# Antibody Fv design against a bacterial HMA domain-containing protein

Target, a bacterial HMA domain-containing protein: MFKSITFEVIGDQRLNCEKCEQRVTRLLTPLGGVRQVHAQAHDQRINVLFDTTAVEPAALAACLGEAGYETRVVG

Starting Fv: VH: QVQLVQSGAEVKKPGASVKVSCKAFGYTFTYSFDHWVRQAPGQGLEWVGWIFIPYDIPRYAQKFQGRVTMTRDTSISTAYMELSRLRSDDTAVYYCARVDFTYYGHRKIYWGQGTMVTVSS VL: DIQMTQSPSSVSASVGDRVTIACQASQSISYALNWYQQRPGKAPQLLIYKTSNLQSGVPSRFSGSGSGTDFTLTINSLQPEDFATYYCQQRLNGASTFGGGTKLEIK

All structures and binding outcomes described here were predicted by computation, and none was measured in an assay.

## CDR-H3, CDR-H2 and the light-chain loops

Step 1 substituted F to Y at position H:101 and A to S at position L:32 (H: and L: mark the binder's heavy and light chains, each numbered sequentially). The variant was predicted to bind more tightly. The starting Fv had no reliable placement on the target, but now H:Y101 lay against the target's helical residues A62, G65 and E66. It hydrogen-bonded to the backbone of the latter two and to the E66 side chain, while L:S32 bonded to target Q13. Each substitution added a hydroxyl, and either may have helped settle the complex. This became the working design.

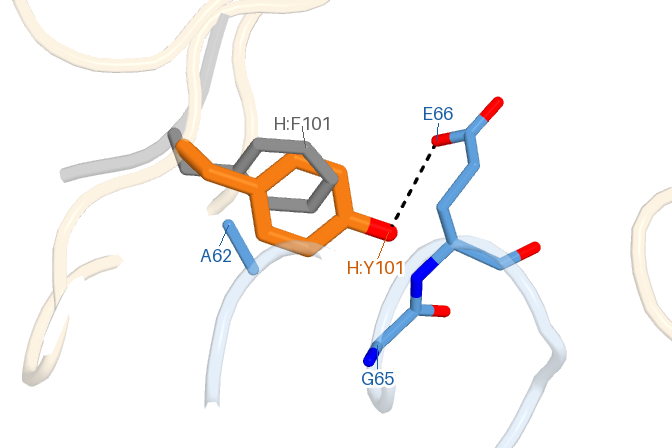
F to Y at position H:101, with the old side chain gray, the new one orange and target A62, G65 and E66 blue. The close-ups each come from a single predicted structure, whose polar contacts are dashed; only those that persist from model to model count as bonds in the text.

Step 2 combined F to N at position H:52, Y to P at L:31 and N to D at L:93. It ranked far lower and was discarded. H:F52 had covered a hydrophobic patch of target L31, A59, A62 and C63, while L:Y31 had met target D12 and L:N93 target R23. The variant could not be placed reliably, perhaps because a small polar asparagine suited that patch poorly.

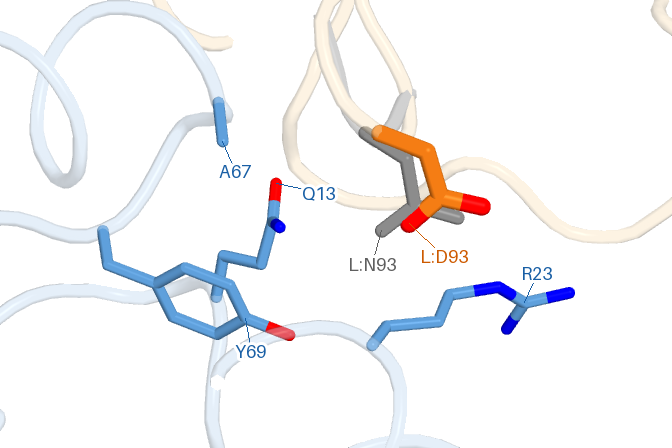
N to D at position L:93, overlaid on the earlier pose near target Q13, R23, A67 and Y69.

Step 3, N to R at position L:53 with R to K at L:91, was predicted to be neutral. L:R53 formed salt bridges with target D12 and E70, where asparagine had made no lasting contact. L:K91 kept the salt bridge to target E66 but lost arginine's hydrogen bond to that residue's backbone. Gain and loss may have cancelled, and the working design was unchanged.

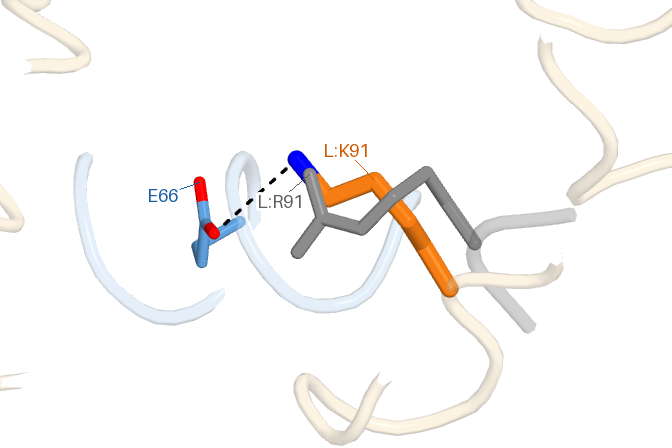
R to K at position L:91, beside target E66.

## CDR-H1 and the acidic target residues

In step 4, Y to F at position H:31, F to I at H:33 and R to L at L:91 made the modelled interaction much weaker and were dropped. No dependable pose remained. Phenylalanine lacked the hydroxyl of H:Y31, which had hydrogen-bonded to target E56. Isoleucine replaced a ring resting on target A62, C63 and E66, and leucine could not reproduce the salt bridge from L:R91 to E66. Any of these losses could have contributed.

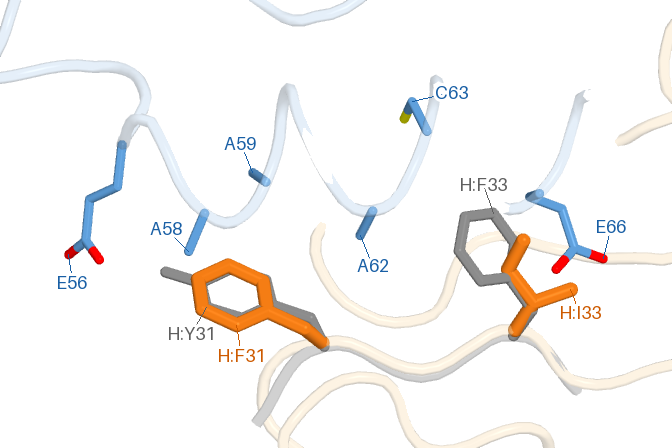
Y to F at position H:31 and F to I at H:33, overlaid on the earlier pose with target E56, A58, A59, A62, C63 and E66.

Step 5 introduced R to E at position H:107 and Y to D at L:31. The variant was predicted to bind more weakly and was set aside. H:R107 had only grazed target G65, and L:Y31 had leaned on target D12. The new placement was uncertain, but added negative charge near target D12 and E66 was plausibly repulsive.

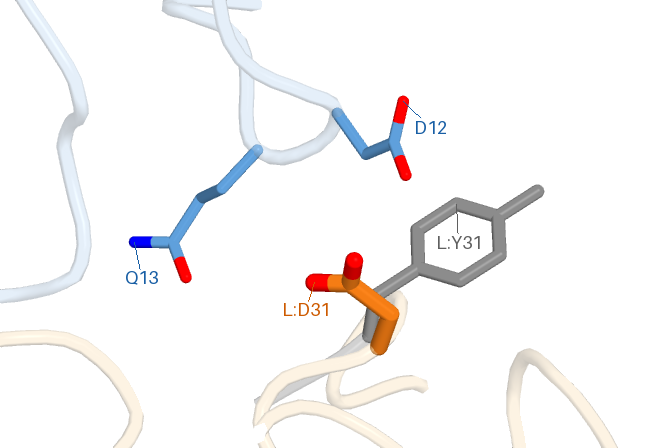
Y to D at position L:31, with target D12 and Q13.

Step 6, Y to D at position H:31 and Y to E at H:103, ranked lower and was not kept. The model found no settled arrangement. H:Y103 had lacked a stable partner, whereas H:Y31 had covered target A58 and A59 and bonded to E56. Aspartate there probably offered less packing surface and brought like charges together.

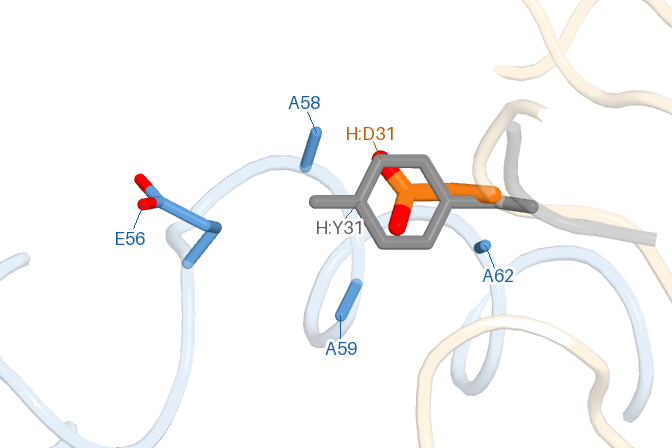
Y to D at position H:31, with target E56, A58, A59 and A62.

Step 7 paired F to N at position H:33 with R to N at H:107. The pair was predicted to be highly damaging and was rejected, with the binding geometry left unresolved. Since H:R107 had been marginal to the interface, the likelier cause was removal of the H:F33 ring from target A62, C63 and E66.

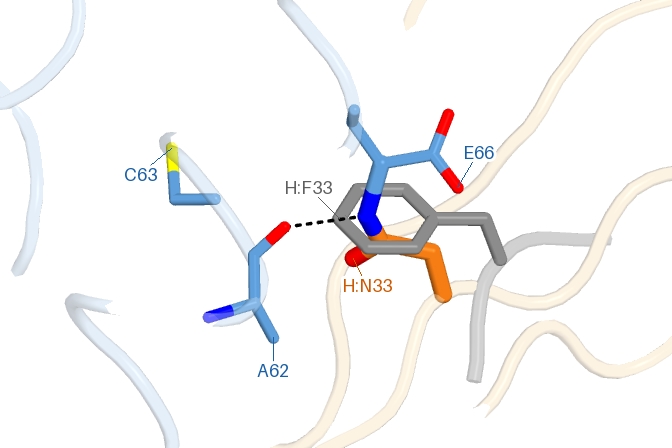
F to N at position H:33, with target A62, C63 and E66.

## The loops around the target's A58–A67 helix

Step 8 made three substitutions: W to Y at position H:50, Y to K at H:101 and Y to P at L:31. They were predicted to be tolerated, with no gain, and were not carried forward. H:W50 had rested on target E66, whereas tyrosine only brushed target L27 and E66. L:P31 kept the contact with target D12 and added Q13. H:K101 held none of tyrosine's contacts, so the contacts did not readily explain the unchanged rank. Evidently H:Y101 was dispensable in this combination.

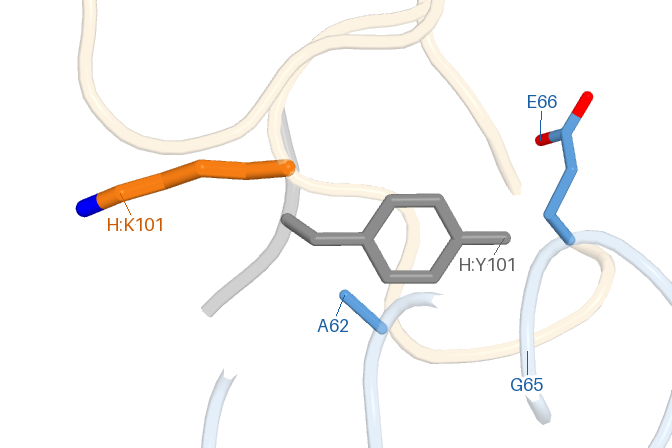
Y to K at position H:101, with target A62, G65 and E66.

With step 9, Y to L at position H:31 and S to Q at L:30, the modelled interaction got stronger. H:L31 gave up tyrosine's contacts with target E56, A58 and A59, and L:Q30 only skimmed target D12, where serine had skimmed D12 and Q13. The pose shifted, and these local contacts did not account for the gain. The variant became the working design.

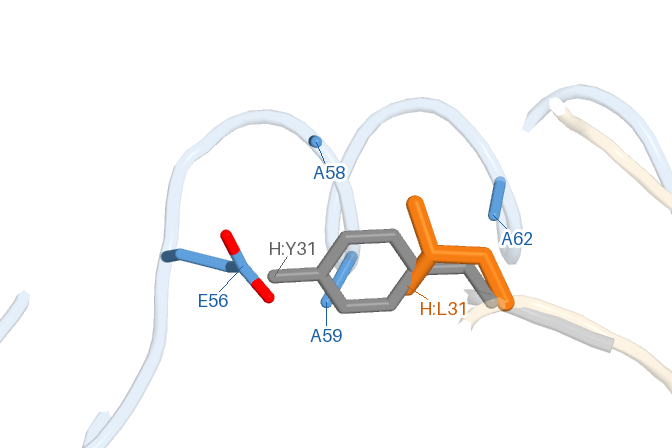
Y to L at position H:31, with target E56, A58, A59 and A62.

Step 10 tested F to M at position H:52 and Y to I at H:101, which were predicted to be deleterious and were not retained. H:F52 had lightly touched target C63 in the shifted pose, and methionine lay on target L27 instead. H:I101 sat against target A59, A62 and C63 but lost tyrosine's hydrogen bond to E66. A new bond from H:R107 to the target A62 backbone apparently did not compensate.

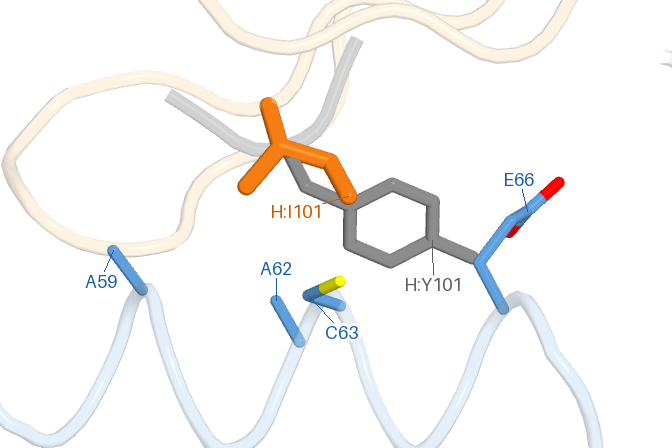
Y to I at position H:101, with the old binder overlaid on the new pose near target A59, A62, C63 and E66.

Step 11, W to P at position H:50 and Y to A at H:55, ranked far lower and was abandoned. No credible pose emerged, although H:W50 had only grazed target E66 and H:Y55 had made no persistent contact. The contacts explained little here. Proline may have distorted the strand leading into CDR-H2, or losing the aromatic side chains may have left that loop unsupported.

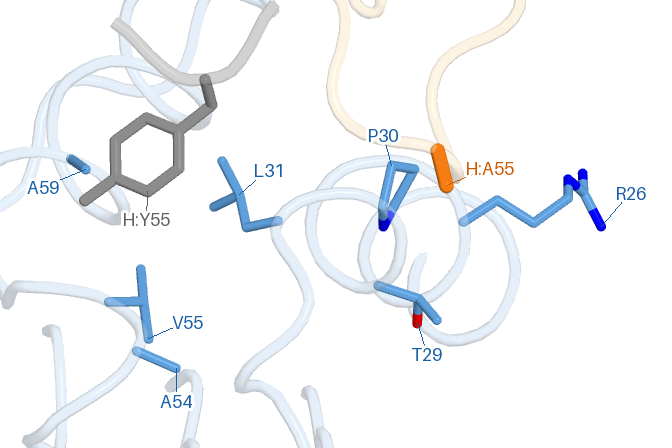
Y to A at position H:55, overlaid on the earlier pose with target R26, T29, P30, L31, A54, V55 and A59.

Step 12 brought together F to L at position H:33, I to V at H:57 and R to L at L:91. The variant was predicted to bind far more weakly, so the working design stood. Its placement was unreliable. H:I57 had no regular partner, but H:F33 had contacted target C63 and E66, and L:R91 had paired with E66. As in step 4, removing both the ring and the positive charge probably undermined the site around that glutamate.

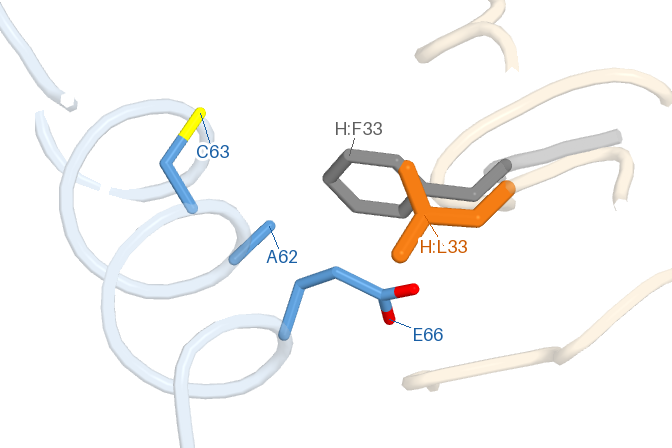
F to L at position H:33, overlaid on the earlier pose with target A62, C63 and E66.

## The light-chain and CDR-H2 flanks

Step 13 substituted Y to G at position H:104, R to K at L:91 and N to D at L:93. The set was predicted to be beneficial and entered the working design. Neither residue at H:104 engaged the target steadily. L:K91 retained the salt bridge to target E66 without the backbone bond. L:D93 exchanged faint contacts with target Q13 and A67 for packing against R23, whose positive charge may have suited it. The pose shifted, letting the L:I29 and L:Y31 backbones hydrogen-bond to target Q13 while L:Q30 lay against it. No single substitution could be credited.

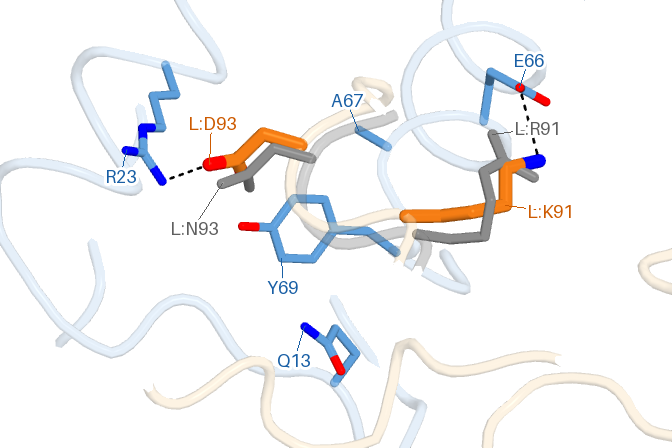
N to D at position L:93 and R to K at L:91, with target Q13, R23, E66, A67 and Y69.

After step 14, F to L at position H:52, I to D at H:57 and K to G at H:108, the modelled interaction was much weaker, and the variant was dropped. H:F52 had covered target L31, A59, A62 and C63, with H:I57 on target P30 and L31. In a different pose, H:L52 met target L27 and H:D57 formed salt bridges with target R23 and R26. Position H:108 remained without a steady partner. The new ion pairs seemed a poor exchange for the hydrophobic packing.

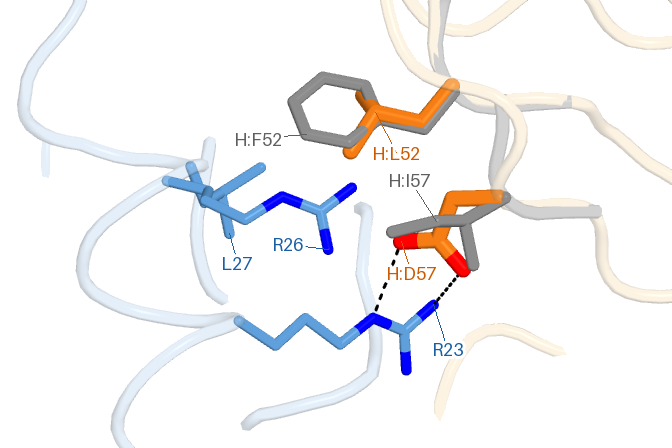
F to L at position H:52 and I to D at H:57, with the old binder overlaid on the new pose near target R23, R26 and L27.

Step 15, N to R at position L:53 with A to P at L:95, ranked lower and was not adopted. L:R53 again bridged to target D12 and E70, and neither residue at L:95 made lasting contact. L:S32 gained a hydrogen bond to target Q13, but L:I29, L:Q30 and L:Y31 lost their hold on it. Either substitution might have displaced CDR-L1, although L:R53 had been tolerated in step 3.

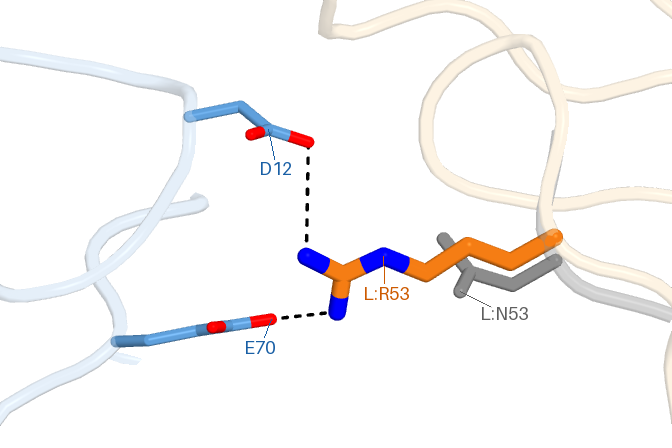
N to R at position L:53, with target D12 and E70.

## The whole interface

The best design came from step 13. It ranked far higher than the start, had a confidently predicted interface, and carried the substitutions of steps 1, 9 and 13.

Final Fv: VH: QVQLVQSGAEVKKPGASVKVSCKAFGYTFTLSFDHWVRQAPGQGLEWVGWIFIPYDIPRYAQKFQGRVTMTRDTSISTAYMELSRLRSDDTAVYYCARVDYTYGGHRKIYWGQGTMVTVSS VL: DIQMTQSPSSVSASVGDRVTIACQASQSIQYSLNWYQQRPGKAPQLLIYKTSNLQSGVPSRFSGSGSGTDFTLTINSLQPEDFATYYCQQKLDGASTFGGGTKLEIK

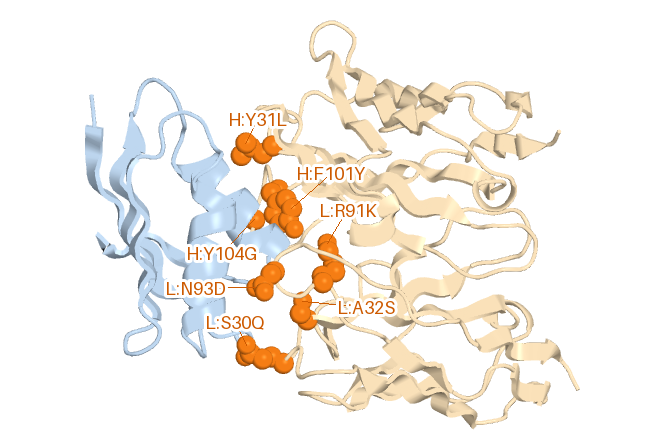
The final complex, with the target pale blue, the binder pale orange and side chains that differ from the start as orange spheres.

The predictions favored surrounding target E66 with a positive side chain at L:91, either lysine or arginine, and hydrogen bonds from H:H35 and H:Y101, though that tyrosine was replaceable in one combination. They favored aromatic rings at H:33 and H:52 over target A62 and C63. H:L31, H:Y55 and H:I57 extended this hydrophobic cover across target P30, L31, V55, A58 and A59. On the light-chain side, the preferred arrangement had the CDR-L1 backbone holding target Q13 and L:D93 against target R23.

The models disfavored combinations that removed the rings at H:33 or H:52, made L:91 nonpolar, put aspartate at H:31, L:31 or H:57, or put proline at H:50 or L:95, although none of these was tested alone. Variants with extra peripheral salt bridges never ranked higher, so the predictions favored preserving the hydrophobic patch and the contacts with target E66 and Q13.